# Designing a nanobody against the exodeoxyribonuclease 7 small subunit

Target, the exodeoxyribonuclease 7 small subunit: MSQEPPARPDPATLSYEQARAELVDVVQRLEQGAATLEDSLALWERGEALAARCQEWLDGARDRLARVSPASGGATEAPAPAERDR

Starting nanobody, numbered sequentially along the chain: EVQLVESGGGQVETGGSLRLSCQASGSIDINFTIAWFRQRPGKEREFVATIYGSTGYRTYGSSVKGRFTISRDNAKSTVYLQMNSLKPEDTAVYYCYATKFIERSWGQGTQVTVSS

All structures here are computer models, and all effects on binding are predicted from them, not measured.

## Around the target's W44

If T to S at position 33 and Y to F at position 52 are the only differences from the starting design, does binding stay the same? No, it is predicted to increase. In CDR1, S33 keeps threonine's contacts with the target's W44 and E48, including the hydrogen bond to E48. In CDR2, F52 gives up a hydrogen bond to the W44 backbone, but still lies against target W44, G47 and E48 and adds A51. Elsewhere, binder F37 reaches target S40, and binder Y97 gains a hydrogen bond to target E45. Either change could be responsible, and both pass into the new parent, the design that later mutants build on.

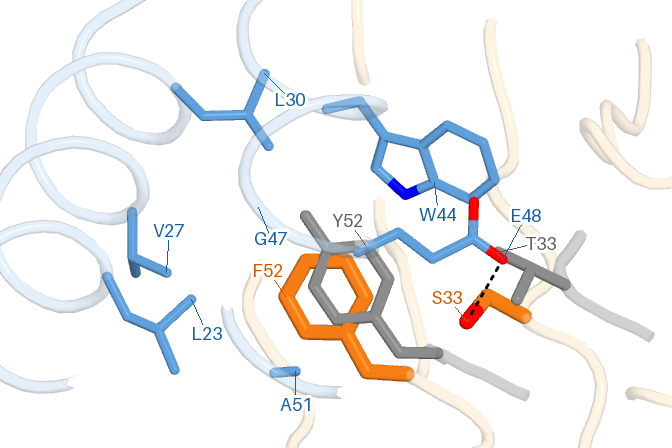
Y to F at position 52 and T to S at position 33, with old side chains gray, new ones orange, and target residues, including W44, E48 and A51, blue. These views use one predicted model apiece and draw its polar contacts as dashes; the text follows the consensus of the predictions, so the two can differ.

Does binding get worse or better with A to N at position 35, F to L at position 52 and T to I at position 99? Much worse, most likely. In the parent, all three residues touch the target's W44. The mutant has no reliable modelled placement, so its contacts are unknown. Crowding around the tryptophan and the loss of an aromatic ring are both possible causes.

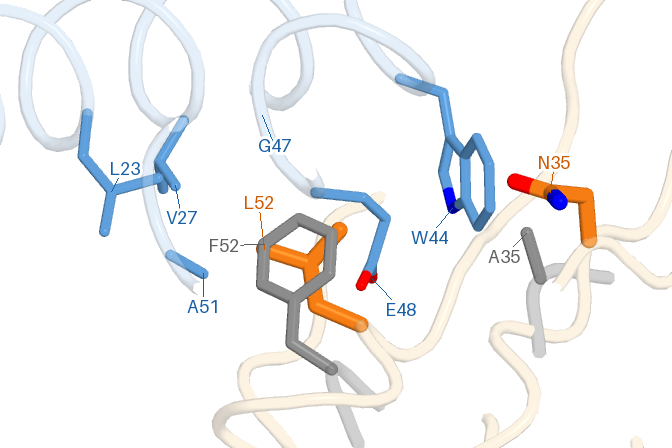
F to L at position 52 and A to N at position 35, near target W44, G47, E48 and A51.

What does Y to R at position 97 do to the strength of the complex? It weakens it greatly, by prediction. Y97, in CDR3, rests against the target's L41 and W44 and hydrogen-bonds to E45. Arginine might seem a good partner for that glutamate, yet no dependable bound arrangement emerges. A flexible, charged chain probably cannot replace a flat ring on this hydrophobic patch.

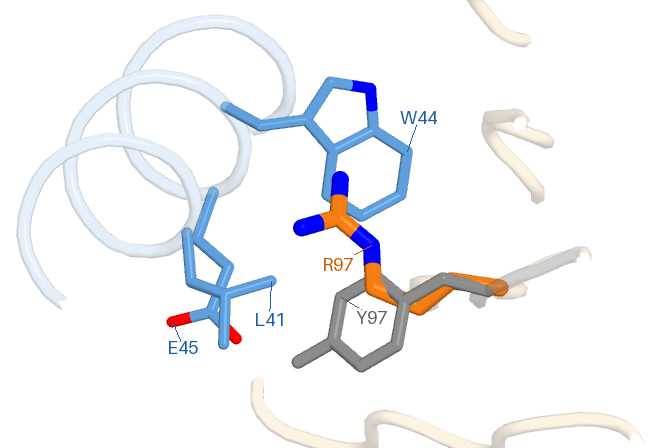
Y to R at position 97, laid onto the parent's pose beside target L41, W44 and E45.

With only A to Y at position 35 and Y to D at position 57 separating mutant from parent, is binding unchanged? No, it is expected to fall sharply. The binder's small A35 sits against target W44, while its Y57 grazes target V27. The mutant cannot be placed with confidence. Tyrosine may be too bulky beside W44, though the new charge at position 57 could also contribute.

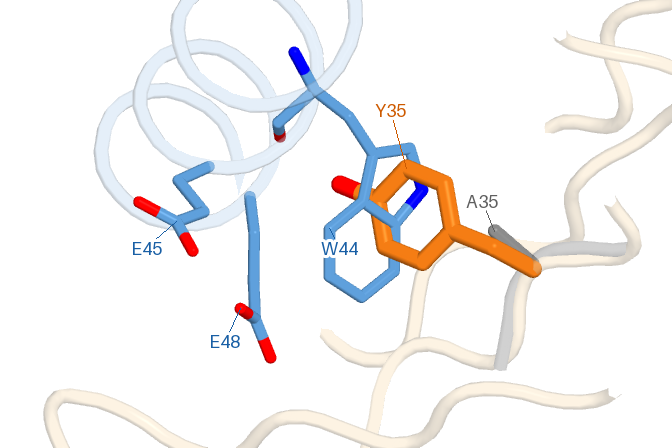
A to Y at position 35, laid onto the parent's pose beside target W44, E45 and E48.

Is binding better or worse after A to H at position 35 and A to I at position 98? Far worse, the prediction says. Both alanines lie near the target's W44, A98 only marginally, and the model finds no convincing fit for their larger replacements. Asparagine, tyrosine and histidine at position 35 all accompany large losses, which suggests limited room, although none is tested alone.

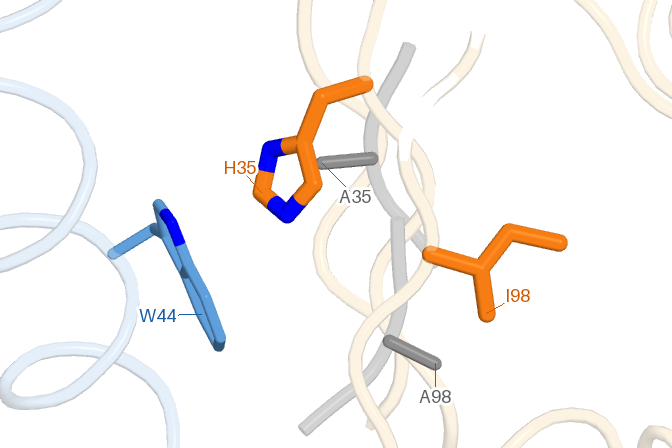
A to H at position 35 and A to I at position 98, with target W44.

## The target's glutamates and their hydrophobic neighbors

How do I to G at position 34 and T to V at position 59 affect the strength of the complex? Nothing notable is predicted, and the parent stays. Binder residue 34 only brushes target W44 either way. Valine at 59 lacks the hydroxyl that bonds to target E31, but keeps V27 and adds L30. Binder R104 gains a salt bridge to target E38, while binder F37 loses target S40. These gains and losses may cancel.

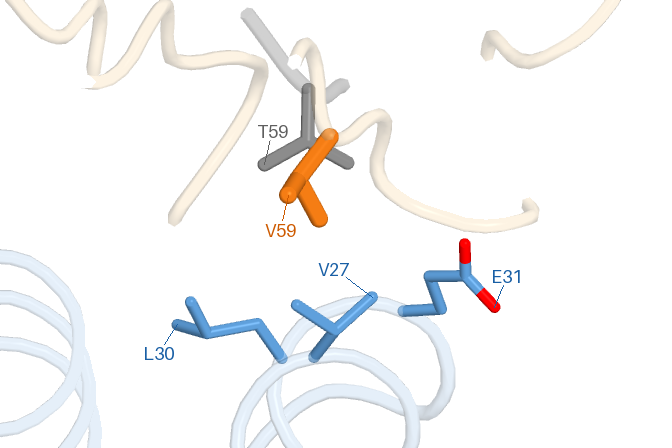
T to V at position 59, with target V27, L30 and E31.

If Y to E at position 97 is the sole change, does binding hold steady? No, computed binding drops steeply. Tyrosine's contacts with the target's L41, W44 and E45 give way to a complex too uncertain to interpret. Glutamate may be repelled by E45, but since positively charged arginine also fares badly, the lost tyrosine is the likelier common cause.

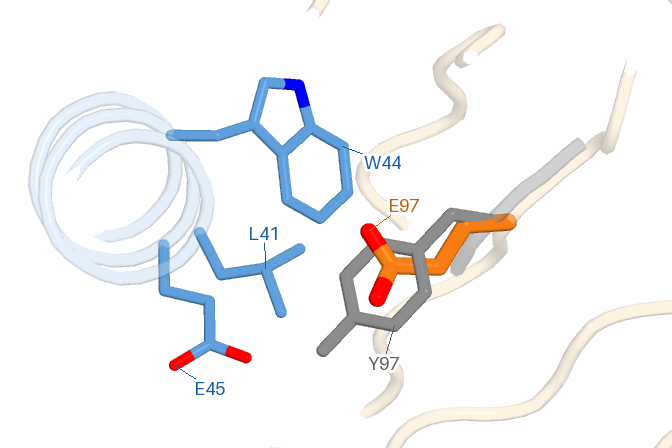
Y to E at position 97, laid onto the parent's pose beside target L41, W44 and E45.

Can you tell whether I to L at position 34 makes binding worse or better? Better, according to the model, and this mutant becomes the parent. Leucine, like isoleucine, hardly reaches target W44, so its own contacts do not explain the gain. Farther off, binder R104 gains a salt bridge to target E38 and a contact with L41. The effect may be indirect, through the seating of the loops, though that salt bridge also appears in an earlier mutant with no net benefit.

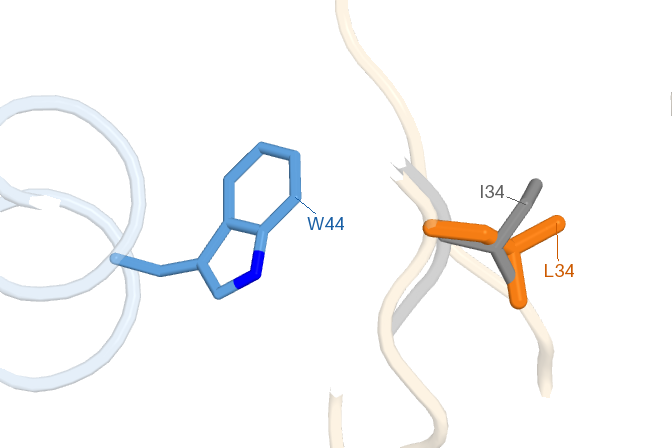
I to L at position 34, with target W44.

What happens to the complex with T to I at position 50, T to M at position 55 and R to H at position 104? It is predicted to be much weaker. In the parent, T50 hydrogen-bonds to target W44, T55 touches target A51, and R104 pairs with target E38 and E45. The mutant yields no trustworthy structure. Isoleucine lacks a hydroxyl and histidine is short and mostly uncharged, so several polar links may be lost together.

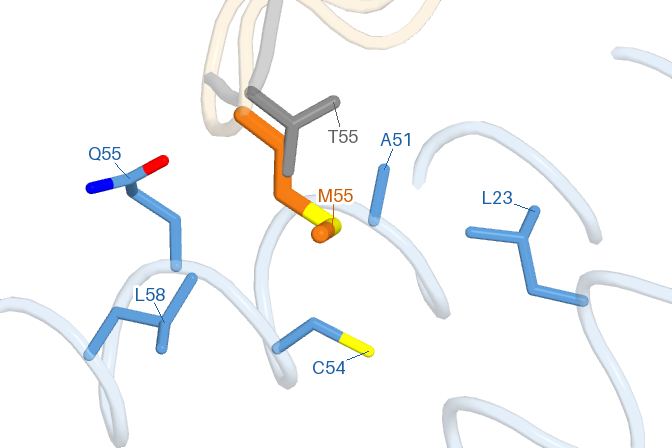
T to M at position 55, near target A51, C54, Q55 and L58.

Would binding remain the same with S to D at position 33, Y to I at position 57 and R to I at position 104? No, a large decrease is predicted. The parent's S33 hydrogen-bonds to target E48, and its Y57 now rests on target V27. How the mutant would sit is unclear. Aspartate may repel E48, and isoleucine cannot make R104's salt bridges, so this acidic surface offers more than one explanation.

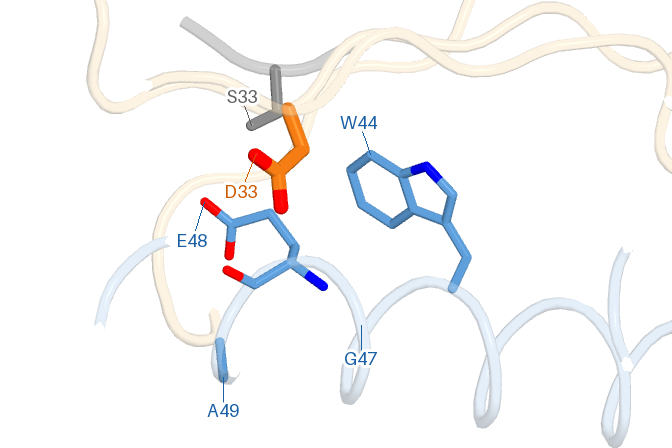
S to D at position 33, laid onto the parent's pose near target W44, G47 and E48.

## CDR2 along the helix toward the target's Q55

Does F to V at position 52 leave binding better or worse? Worse, in the model. Phenylalanine spans the target's W44, G47, E48 and A51, whereas valine reaches only E48. Binder T99 gains a hydrogen bond to E48, evidently too little to compensate. Being hydrophobic seems insufficient here without the breadth of a ring.

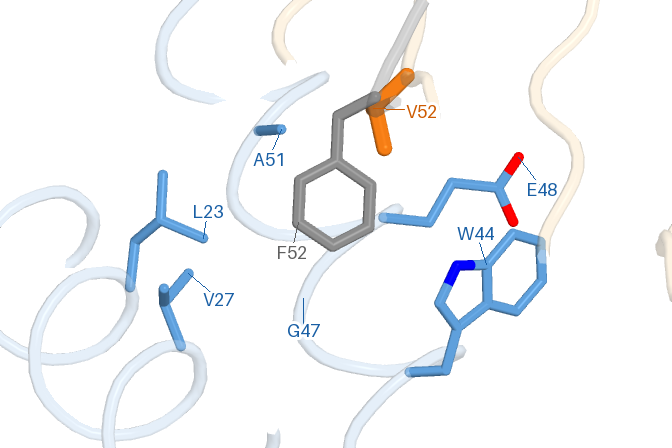
F to V at position 52, with target W44, G47, E48 and A51.

What do S to A at position 54, T to L at position 55 and F to G at position 101 do to the complex? They strengthen it, by prediction, and all three enter the parent. Residue 54 shifts from target A52 to Q55, and L55 keeps threonine's contact with target A51. Residue 101 makes no lasting contact in either form, but nearby T99 gains a hydrogen bond to target E48. A less polar CDR2 tip may suit this helix, or glycine may let CDR3 settle differently; the mutant cannot separate these effects.

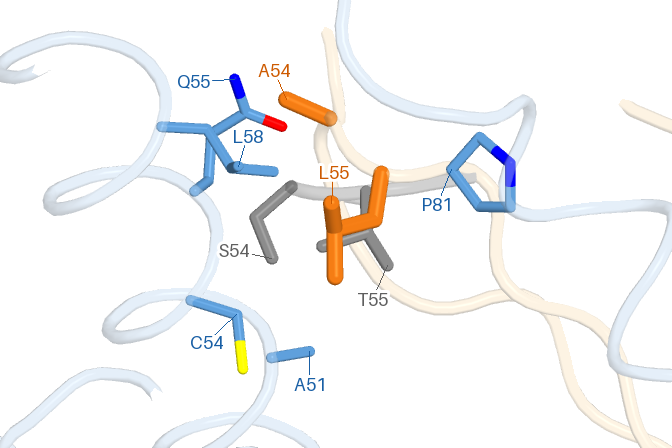
T to L at position 55 and S to A at position 54, with the old binder laid onto the new pose near target A51, C54 and Q55.

## CDR3 and the rim of the interface

If T to G at position 99 and R to K at position 104 are the only differences, is binding the same? No, it is expected to decrease. T99 touches the target's W44 and E45 and hydrogen-bonds to E48, while glycine merely skims W44 and E48. R104 bridges to target E38 and E45 and leans on L41, while lysine keeps only faint contact with E45. Both losses plausibly matter.

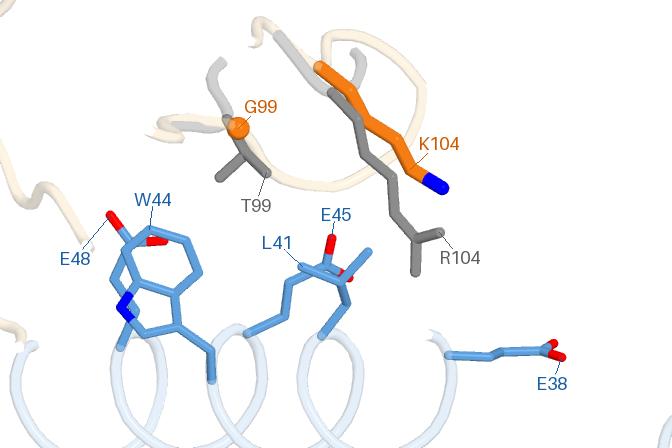
T to G at position 99 and R to K at position 104, with target E38, L41, W44, E45 and E48.

Is binding worse or better with D to L at position 29 and R to I at position 58? Most likely neither, so the parent is retained. Binder residue 29 has no consistent partner before or after. R58 makes glancing contact with P81, A82 and R84 near the target's C-terminus, and isoleucine loses it, suggesting that it contributes little.

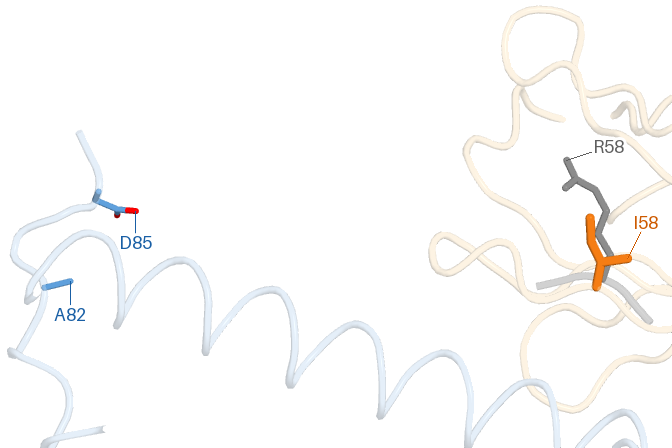
R to I at position 58, with target A82 and D85.

How does the complex respond to T to G at position 99 and K to R at position 100? It weakens in the prediction. Glycine again gives up threonine's hold on the target's E45 and E48, leaving just a light touch on W44. Neither lysine nor arginine at 100 engages the target steadily, so the missing threonine is the more plausible cause, although it is not tested separately.

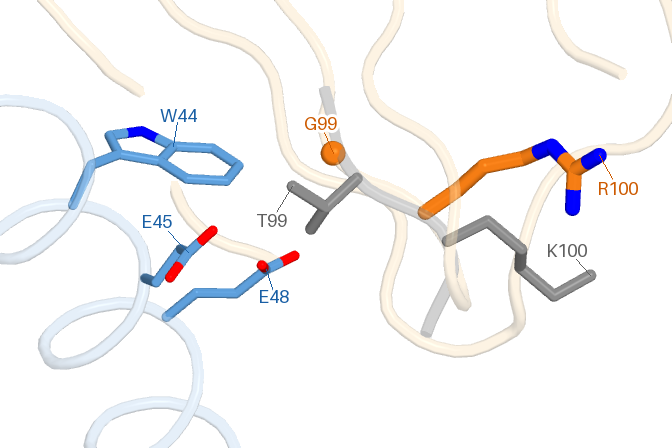
T to G at position 99 and K to R at position 100, with target W44, E45 and E48.

Does binding stay level with K to R at position 100, E to D at position 103 and R to K at position 104? No, modelled binding decreases, although every charge is conserved. Residues 100 and 103 form no stable contacts in either version. K104 keeps the salt bridge to target E45 but loses E38 and L41, and binder T99 loses its hydrogen bond to target E48. Arginine's longer reach and broad charged end probably allow it to serve both glutamates.

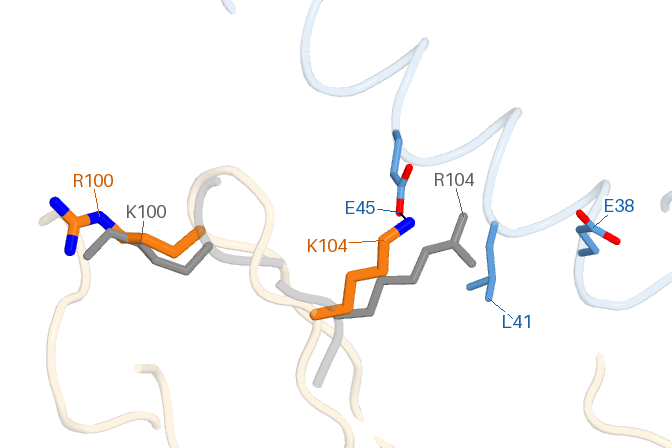
R to K at position 104 and K to R at position 100, with target E38, L41 and E45.

Do K to R at position 100 and I to S at position 102 improve binding or worsen it? Neither, by prediction, and they are not carried forward. Old and new side chains alike lack persistent target contacts. This apparent tolerance of R100 supports the idea that its companion changes account for the losses in the previous two mutants.

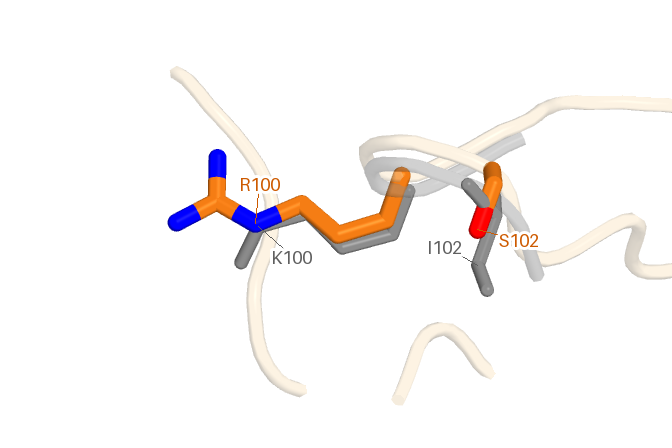
K to R at position 100 and I to S at position 102, with no target residue near enough to draw.

## The outer edge of CDR2

What do A to H at position 54, G to S at position 56 and R to H at position 58 do to the strength of the complex? Nothing notable in the model, so the parent stands. H54 adds target A51 and A52 to alanine's contact with Q55, and binder L55 reaches target C54. Residues 56 and 58 lose their slight contacts near the target's C-terminus. Extra contacts at this edge need not bring a predicted gain.

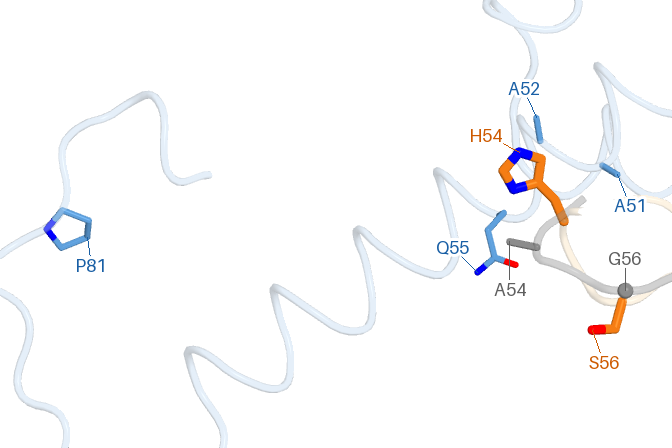
A to H at position 54 and G to S at position 56, with target A51, A52, Q55 and P81.

If the parent receives only Y to T at position 57 and R to I at position 58, does binding remain the same? Yes, it is predicted to stay about the same, and neither change is kept. Y57 lies against target V27 and P81, whereas threonine just brushes L23 and V27, and I58 again loses arginine's faint contacts. Binder F52 gains target L30, but the hydrogen bonds from S33 to target E48 and from T59 to target E31 disappear. The contacts do not readily explain why this costs so little.

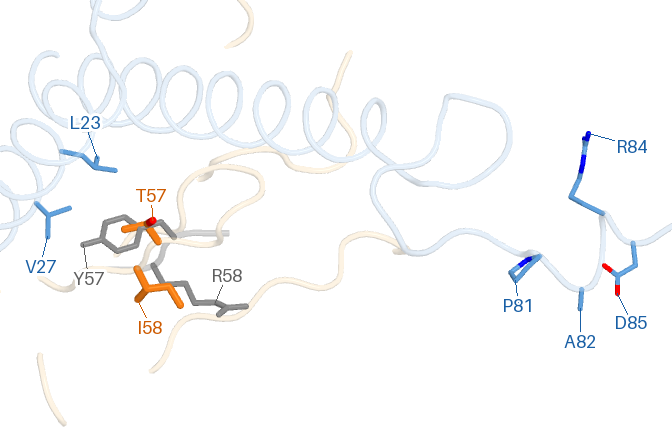
Y to T at position 57 and R to I at position 58, near target L23, V27, P81, A82 and R84.

## The whole interface

The best design is predicted to bind far better than the starting nanobody, and its interface is modelled with confidence. It carries T to S at position 33, I to L at position 34, Y to F at position 52, S to A at position 54, T to L at position 55 and F to G at position 101.

Final sequence: EVQLVESGGGQVETGGSLRLSCQASGSIDINFSLAWFRQRPGKEREFVATIFGALGYRTYGSSVKGRFTISRDNAKSTVYLQMNSLKPEDTAVYYCYATKGIERSWGQGTQVTVSS

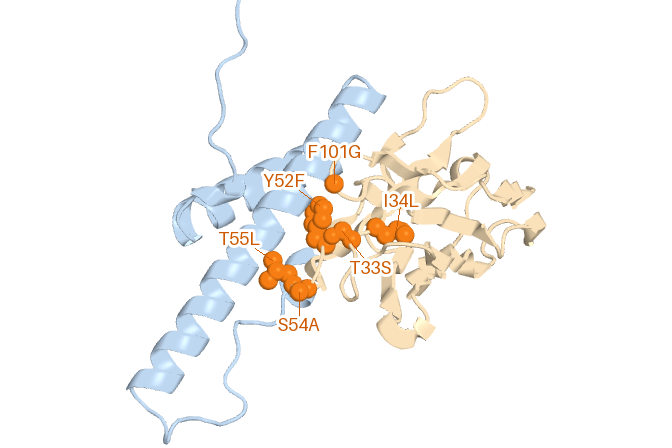
The final complex, with the target pale blue, the binder pale orange and the side chains that differ from the start as orange spheres.

The predictions favor a binder that closely surrounds the target's W44, with a small residue at 35, aromatic rings at 52 and 97, and threonines at 50 and 99. Leucine is preferred to isoleucine at 34, probably indirectly. For the target's neighboring glutamates, they favor hydroxyl groups at binder positions 33, 97 and 99, and an arginine at 104 that reaches both E38 and E45.

The unvaried framework supplies further contacts: binder F37 and W106 cover target L37 and L41, binder F47 meets target L30, and binder K65 pairs with target E31. Binder positions 29, 54, 56 to 59, 100 and 102 appear more tolerant.

The clearest things to avoid, each seen in a single change, are a charge in place of Y97 and a small side chain such as valine in place of F52. Combined changes also argue, less directly, against bulk at 35, an acid at 33, glycine at 99, and replacing R104, even with lysine.